A binder for this site had to solve two chemical problems at once: covering exposed hydrophobic side chains, and accommodating the charged and polar groups around them, which give up water only at a cost. The target was a response regulator transcription factor from Alphaproteobacteria, possibly just one domain of it, and the binder was a helical miniprotein of 75 residues. All structures and binding effects described here were inferred by computation, not observed.

Target sequence: MQPLRFLIIDDHPLFLEALEMALHVAFPMARVETADSIEAAHLALAKGARPDLILLDLKMPDIAGFEGVVSLKAASPRTPLCIISSISGEEIVHQLRDLGAAGFINKSEKREKIIAAVRQLLDGKLHFGVAADMPVLPGVAARQREIDILARLRELTPQQYKVLTLICEGKLNKQIAYELDIVETTVKAHITSIFKKLAIHNRTQAVLIMQRLKLQGLAVDQPESVMELEPSRAG

Starting binder sequence: DRDEAKEEFISTVNIAQSLYTSLAREAKSRKDRRRILYRFAAAAERQAELYEDDIREELEEEVRERAKEMEEEIQ

In silico complex, binder last:
């Protein structure tokens, strides 16, 4: 009998070791391989790692994290990919499902619930939670939200659009200030204005908006082009 | 920023500590429980080493305090 193989992608040694121990208690013969980055995970897969389940820590729902989900699914399409994260939110979970994840587990879950989710995923079942397991709403509602988002993006100044782009790249306020040659207090003021114009409350929601538009192939590099929607890419 | 780094560390420790405590409570022997507690402290120290020197000592003190509290709670 071949032992179960797990690949855990997390750069936090404390959580990694706790999760590894929990998996070994539940699956005594399992082999657990760890990677401290998505690049390290790709190297392991390229060297012949064949995990039965990939557990990916998503610390922030930034563009790099979502691109990591897509690239891991492409590299190992038959292996279920489960996101394990402190992040919460129905929209984030739905987007991860759309990107090809098989499951989502909140890091704060009790050990027994984490293991139960792992068993479901190993059985080929999806695990996202009750609301996220429901069918996706009809495309009409989704398209209307996309049109509304594009209209709001047009209200951003070119400088604010640059700030939004850097936020979605995971840049800290100090890094944004340095790159745009402005002071950090000005960056904070821009962020406040961006959030009001987009009707959002945090950086996570900003990343979700931009990742959704990018996945639909919409051009968001310049404000003038954001109103052009490709009907064949809806939904 | 130091405040964001400290908050991230504390959040990570809170989350992981729940798992270590659960594992220790189900351990079959006192020796296994002490091993799990030791691994918590060692892993938390390795986590603290990922941070800059100027906050690392504070984080290591936090680890020692939590390890003592965890040991008392489980024992």
């Amino acid at each position: 009998m071949q032992p179960l193989r797990f690949l855990i992608i997390d750069d936090h040694p404390l959580f990694l070791e706790a999760l590894e121990m929990a998996l070994h208690v539940a699956f005594p013969m399992a082999r657990v391989e760890t990677a401290d980055s998505i690049e390290a995970a790709h190297l392991a897969l390229a060297k012949g790692a064949r995990p039965d389940l990939i557990l990916l820590d998503l610390k922030m729902p930034d563009i790099a994290g979502f691109e990591g989900v897509v690239s891991l699914k492409a590299a190992s399409p038959r292996t279920p990919l489960c996101i394990i994260s402190s992040i919460s939110g129905e929209e984030i979970v739905h987007q991860l499902r759309d990107l090809g994840a098989a499951g989502f587990i909140n890091k704060s879950e009790k050990r027994e619930k984490i293991i139960a989710a792992v068993r479901q995923l190993l059985d080929g079942k999806l695990h996202f939670g009750v609301a996220a397991d429901m069918p996706v709403l009809p495309g009409v509602a989704a398209r209307q939200r996309e049109i509304d988002i594009l209209a709001r993006l047009r209200e951003l100044t070119p400088q604010q659009y640059k700030v939004l782009t850097l936020i979605c790249e995971g840049k800290l306020n100090k890094q944004i200030a340095y790159e745009l040659d402005i002071v950090e207090t000005t960056v904070k003021a821009h962020i406040t204005s961006i959030f009001k114009k987009l009707a959002i409350h945090n950086r996570t929601q900003a990343v979700l908006i931009m990742q959704r538009l990018k996945l639909q192939g919409l051009a968001v590099d310049q404000p003038e082009s954001v109103m052009e929607l490709e009907p064949s890419r809806a939904g | 920023d130091r405040d964001e780094a400290k908050e991230e560390f504390i959040s990570t420790v809170n989350i992981a500590q729940s798992l270590y405590t659960s594992l220790a409570r189900e351990a079959k022997s006192r020796k296994d429980r002490r091993r799990i507690l030791y691994r918590f402290a060692a892993a938390a120290e390795r986590q603290a080493e990922l941070y800059e020197d100027d906050i690392r000592e504070e984080l290591e003190e936090e680890v020692r305090e939590r390890a003592k509290e965890m040991e008392e709670e489980i024992q």

The binder's first helix lay across target L14, F15, A18 and M21 and reached R111, while its second helix faced target H12, P13, L14 and E17. Each candidate was made from the best design so far and compared with it. Mutated positions always refer to the binder.

Candidate 1 changed S to E at position 11 and T to V at 12 in the first helix, and A to G at 43 and Q to E at 47 in the second. S11 had no steady contact, T12 grazed target L14, and A43 rested on target L14 and E17. Q47 lay against target H12, P13 and L14, hydrogen bonding to the L14 backbone. With these mutations applied, binding was predicted to strengthen, and all four were carried forward.

E11 hydrogen bonded to target S86, V12 packed against target H12 and L14, and E47 kept the backbone bond while adding one to H12. Binder E8 gained packing with H12 and a salt bridge to target K59. These gains apparently outweighed looser contact at G43 and the loss of binder Y20's contacts with L14, though no single mutation could be credited.

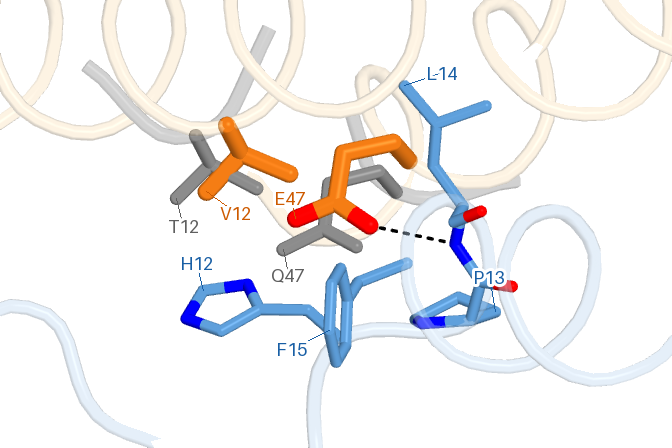
Q to E at 47 and T to V at 12 beside target H12, P13, L14 and F15, with old side chains gray, new ones orange and target residues blue. Only one of the repeated predictions is pictured each time, with dashes for its possible hydrogen bonds; the discussion ignores those that don't recur across predictions.

Candidate 2 changed E to R at position 26 and E to Q at 47. E26, in the first helix, formed a salt bridge with target R111, though it also sat near the like-charged E112; E47 held target H12 and L14. The thing to know about this pair was that it greatly weakened the predicted interaction. R26 put a positive charge beside R111, Q47 let go of H12, and binder E8 lost its bridge to target K59. Both ends of the interface probably suffered.

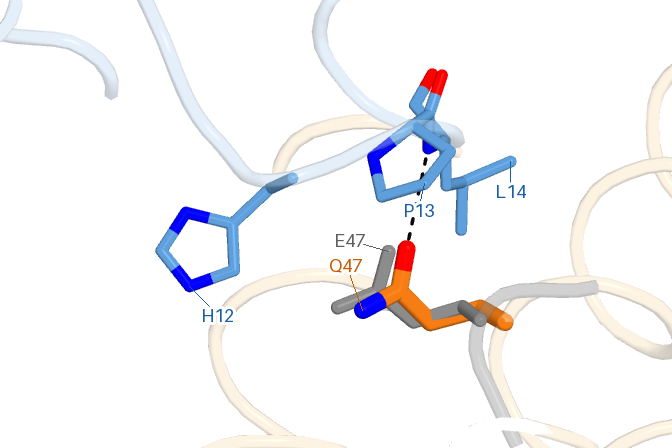
E to Q at 47, with target H12, P13 and L14.

Candidate 3 changed Y to F at position 20, E to D at 26, A to S at 44 and E to R at 49. Y20 packed against target A18 and M21, E26 paired with target R111, A44 grazed target L14, and E49 had no steady contact. The change was about neutral for predicted binding and was not kept. F20 added target L14 and E17 to its neighbors, D26 retained the salt bridge, and the other two stayed peripheral. Preserving the aromatic ring and the acid may have been enough.

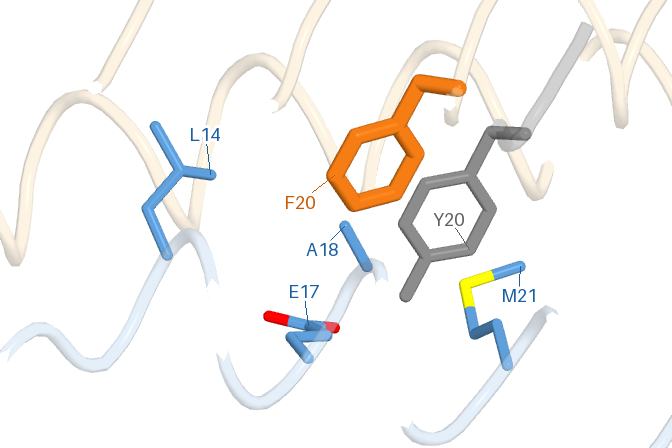
Y to F at 20, with target L14, E17, A18 and M21.

Candidate 4 changed F to M at position 40 and A to S at 44, second-helix sites that only brushed target L14. With both applied, binding was expected to weaken. The new residues still brushed L14, but binder E8 lost its bridge to target K59. Since S44 had been tolerated in candidate 3, suspicion fell on M40, although the local contacts offered no explanation.

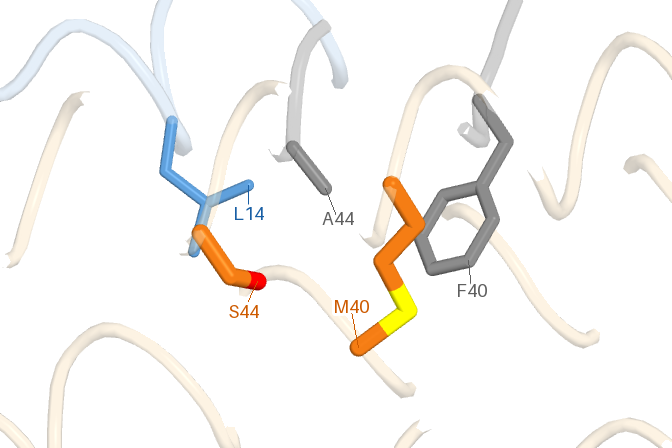
A to S at 44 and F to M at 40, with target L14.

Candidate 5 changed E to D at position 11, V to I at 13, E to F at 26 and A to V at 44. E11 bonded to target S86, E26 paired with target R111, and V13 and A44 grazed target L14. Taken together, these mutations greatly weakened the modelled interaction. The shorter D11 no longer reached S86, and F26 traded the salt bridge for packing on target V25. New contacts from I13 and other residues to L14 apparently could not repay the polar losses.

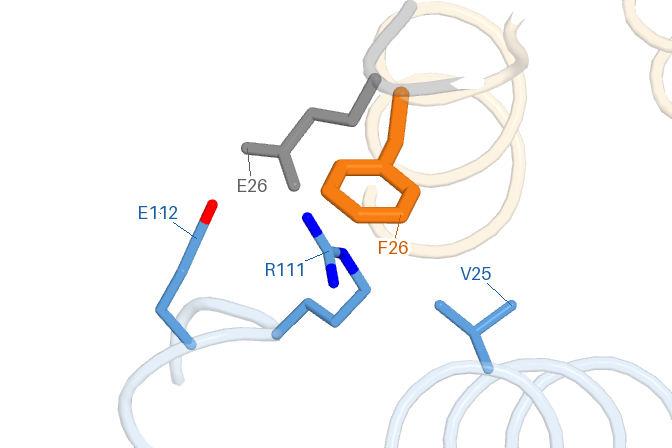
E to F at 26, with target V25, R111 and E112.

Candidate 6 changed V to R at position 13, at the edge of target L14, and E to Y at 26, the partner of target R111. The change hurt predicted binding badly. R13 packed against L14, but binder V12 lost that contact, Y26 scarcely reached R111, and binder E8 parted from target K59. Again, an aromatic ring seemed a poor substitute for the acid.

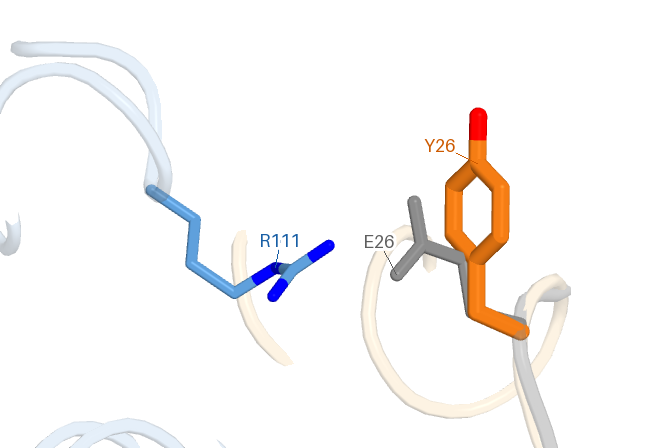
E to Y at 26 beside target R111, with the old binder laid onto the new pose.

Candidate 7 changed A to Y at position 16 and S to P at 22, both in the first helix. A16 sat against target L14, and S22 hydrogen bonded to target R111. With these applied, binding was predicted to weaken sharply. No reliable bound arrangement emerged, so new contacts could not be assigned. Tyrosine may have been too large for alanine's space, and proline, lacking an amide hydrogen, tends to disrupt helices.

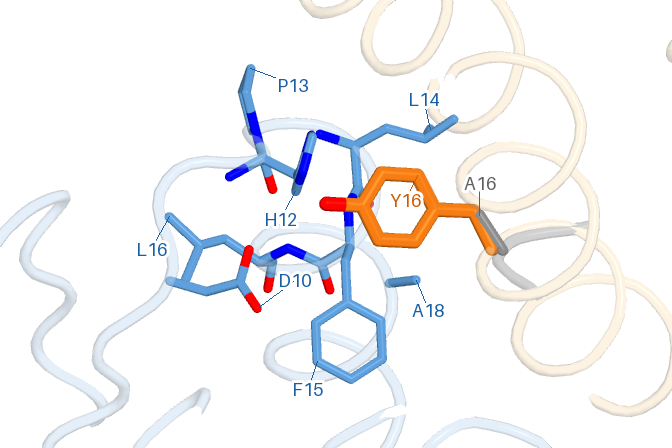
A to Y at 16, laid onto the earlier design's pose, with target D10, H12, P13, L14, F15, L16 and A18.

Candidate 8 changed I to L at position 15, A to K at 16, E to D at 26 and Y to V at 51. I15 packed against target F15 and K107, A16 against target L14, and E26 paired with target R111, while Y51, in a loop, grazed target H12. This set greatly weakened the computed interaction, leaving the binder's placement uncertain. D26 had been tolerated before, and a long, charged lysine against hydrophobic L14 was a plausible culprit.

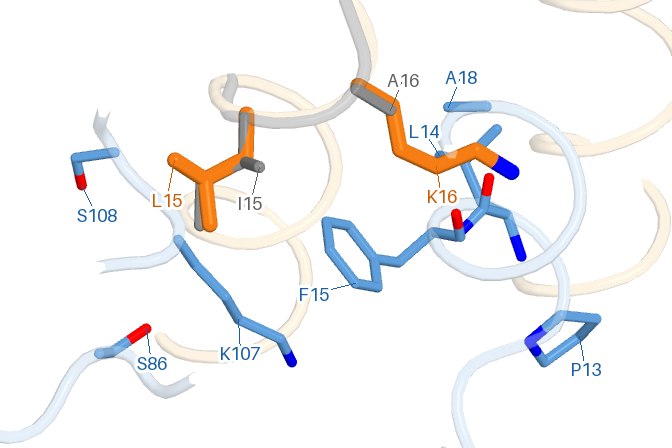
I to L at 15 and A to K at 16, laid onto the earlier design's pose, with target P13, L14, F15, A18, S86, K107 and S108.

Candidate 9 changed A to V at position 16 and L to M at 50, whose original residues rested on target L14 and P13, respectively. The change hurt predicted binding. V16 reached target L14, F15 and A18, but M50 lost P13 and binder E47 lost its bond to the L14 backbone. Even modest bulk at 16 may have pushed neighbors off the surface; more contact at one position need not mean a better fit.

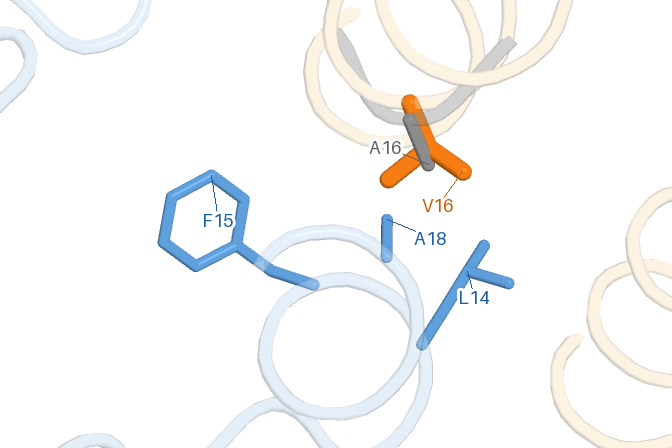
A to V at 16, with target L14, F15 and A18.

Candidate 10 changed V to A at position 12, A to Q at 16, E to L at 26 and G to F at 43. On the target, V12 covered H12 and L14, A16 touched L14, E26 paired with R111, and G43 skimmed L14 and E17. With all four applied, binding was expected to weaken greatly. The complex could not be modelled with confidence. Crowding at 16 or 43, reduced packing at 12 and removal of the acid could each have contributed.

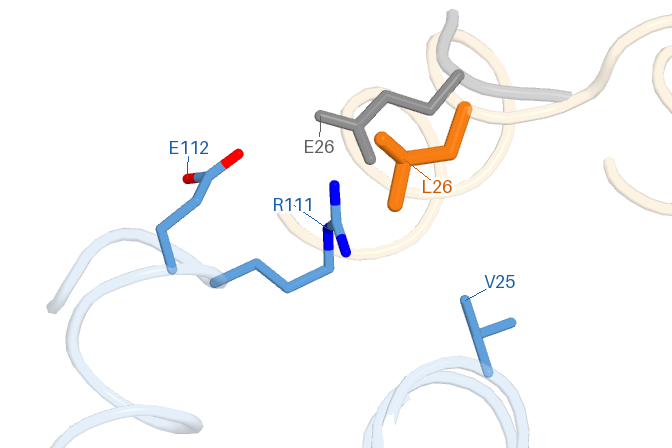
E to L at 26, laid onto the earlier design's pose, with target V25, R111 and E112.

Candidate 11 changed R to Y at position 46 and E to S at 47. R46, in the second helix, formed a salt bridge with target E17, and E47 bonded to target H12 and the L14 backbone. The thing to know here was that the predicted interaction became far weaker. Y46 only grazed target P13, S47 only grazed L14, and binder E8 detached from H12. The second helix had probably lost its polar anchors.

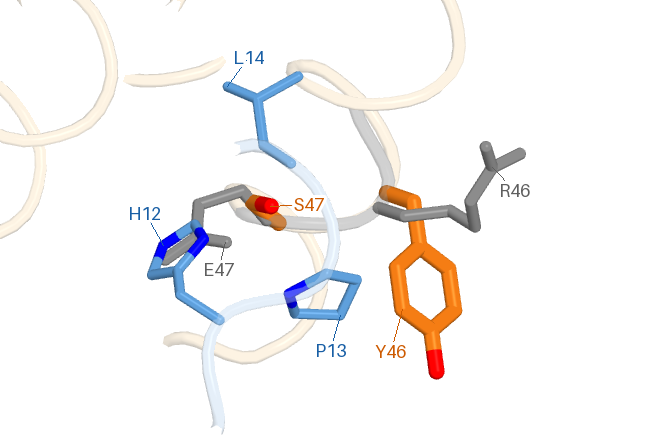
E to S at 47 and R to Y at 46 beside target H12, P13 and L14, with the old binder laid onto the new pose.

Candidate 12 changed S to K at position 22, L to E at 23, R to Y at 39 and E to D at 47. On the target, S22 bonded to R111, L23 packed against M21, A22, V25 and R111, R39 lay on M21, and E47 held H12 and L14. The change was very damaging to predicted binding, and no dependable pose was found. Lysine near R111 and a carboxylate on a largely hydrophobic patch were both plausible liabilities.

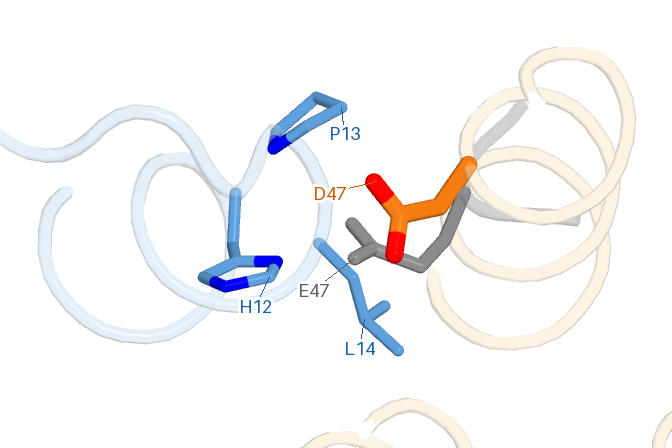
E to D at 47, laid onto the earlier design's pose, with target H12, P13 and L14.

Candidate 13 changed E to Q at position 8, F to L at 40, R to I at 46 and E to D at 47. On the target, E8 engaged H12 and K59, F40 brushed L14, R46 paired with E17, and E47 held H12 and L14. With these applied, binding was predicted to fall steeply. Q8 and I46 made no steady contacts, and D47 kept the backbone bond but lost H12. Closer packing of L40 on L14 apparently could not replace the missing charge pairs and hydrogen bonds.

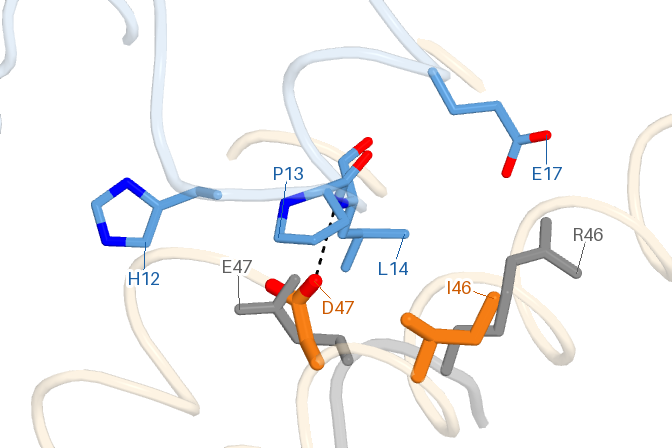
E to D at 47 and R to I at 46, with target H12, P13, L14 and E17.

Candidate 14 changed E to N at position 11, V to Y at 13, S to V at 22 and R to N at 46. Their original target partners were S86, L14 (lightly), R111 and E17, respectively. These mutations greatly weakened the modelled interaction. N11 still bonded to S86 and Y13 still grazed L14, but V22, lacking a hydroxyl, could only pack against R111, and N46 lost E17. Those polar losses were the likeliest cause.

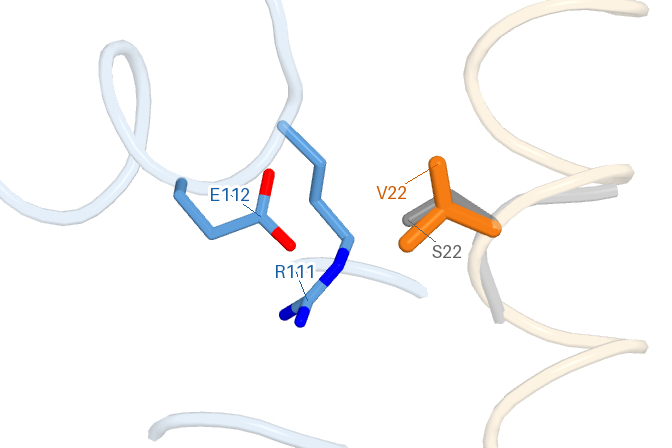
S to V at 22, with target R111 and E112.

Candidate 15 changed A to F at position 16, against target L14, and R to L at 35, a second-helix site that skimmed target M21. The change severely hurt predicted binding, and the binder could not be placed reliably. Phenylalanine suits hydrophobic surfaces, so size seemed the likelier problem, as with the other replacements at 16.

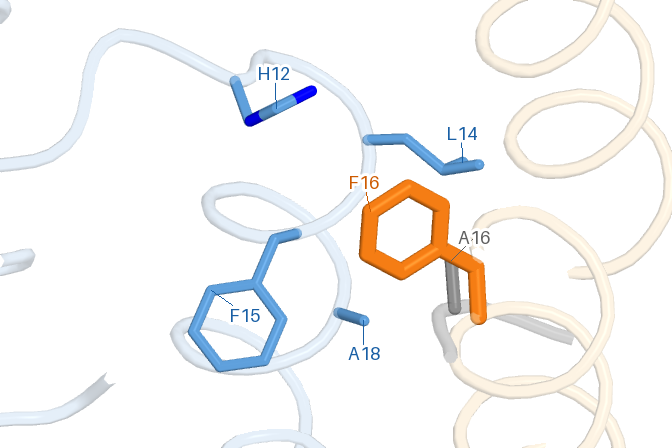
A to F at 16, with target H12, L14, F15 and A18.

Candidate 16 changed L to Q at position 23 and F to L at 40. L23 covered target M21, A22, V25 and R111, whereas F40 brushed target L14. With both applied, binding was expected to weaken. Q23 retained only M21 and V25, L40 remained marginal, and binder E8 lost target K59. A polar amide was probably a poorer cover for this patch than leucine.

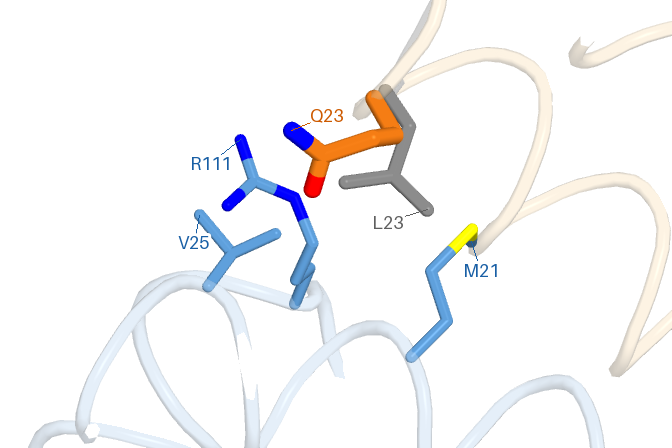
L to Q at 23 beside target M21, V25 and R111, with the old binder laid onto the new pose.

Candidate 17 changed Y to S at position 20, which lay on target A18 and M21, and E to D at 47, which held target H12 and L14. This pair made the predicted interaction far weaker. S20 hardly reached its former partners, and D47 packed against L14 without either hydrogen bond. Both side chains were probably too short, even though aspartate preserved the charge.

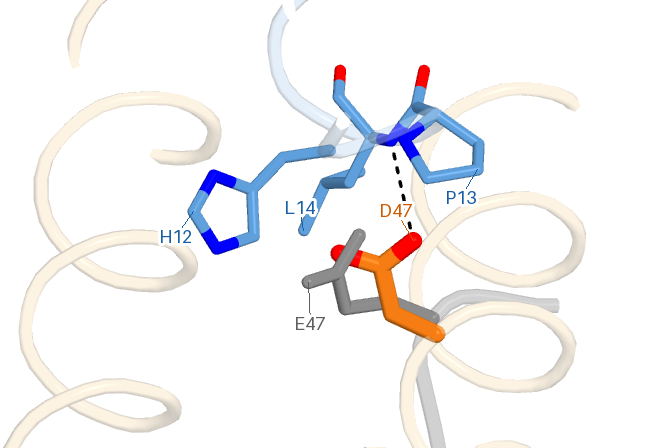
E to D at 47, with target H12, P13 and L14.

Candidate 18 changed L to I at positions 19 and 23 in the first helix. Binder L19 packed against target F15, A18 and R111, and L23 against target M21, A22, V25 and R111. The change helped predicted binding, and both mutations were kept. I19 retained only A18, I23 kept all of leucine's partners, and binder S22 gained a hydrogen bond to target E112. Branching nearer the backbone may have let the helix settle differently, though neither mutation was tested alone.

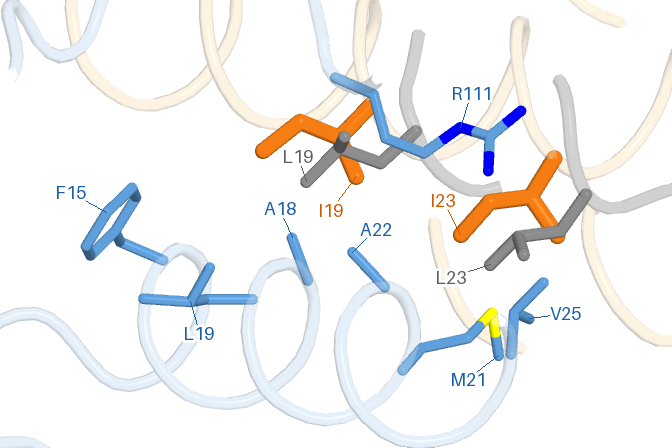
L to I at 23 and 19, with target F15, A18, L19, M21, A22, V25 and R111.

Candidate 18, which also carried the mutations of candidate 1, was the best design overall. Its interface was modelled confidently, and it was predicted to bind far better than the start.

Final binder sequence: DRDEAKEEFIEVVNIAQSIYTSIAREAKSRKDRRRILYRFAAGAEREAELYEDDIREELEEEVRERAKEMEEEIQ

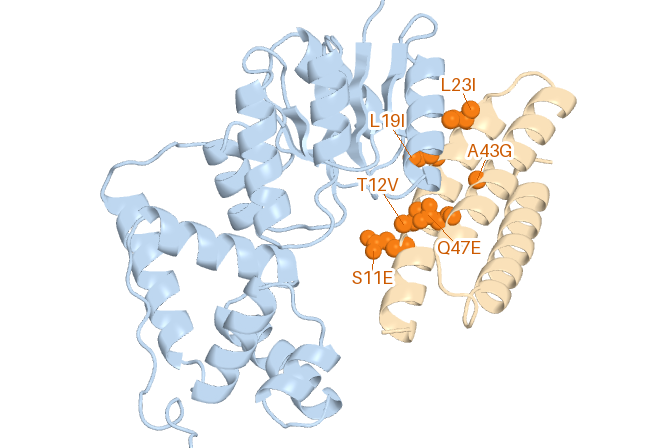
The final complex, with the target pale blue, the binder pale orange and side chains that differ from the start as orange spheres.

Although mutations always came in groups, the predictions favored a consistent pattern: a close-fitting hydrophobic center with polar anchors around it. In the center, they favored valine at binder position 12 and alanine at 16 against target L14, isoleucine at 15 against target F15 and K107, an aromatic ring at 20 over target A18 and M21, and isoleucines at 19 and 23 along target A18 to V25.

Around that center, they favored glutamate at binder position 8 for target H12 and K59, a hydrogen-bonding side chain at 11 long enough to reach target S86, and glutamate at 47 for target H12 and the L14 backbone. They also favored serine at 22 and an acid at 26 facing target R111, and arginine at 46 facing target E17. The things to avoid, by these predictions, were anything larger than alanine at 16, a polar residue at 23, a shortened side chain at 20 or 47, and trading a salt bridge for extra hydrophobic contact.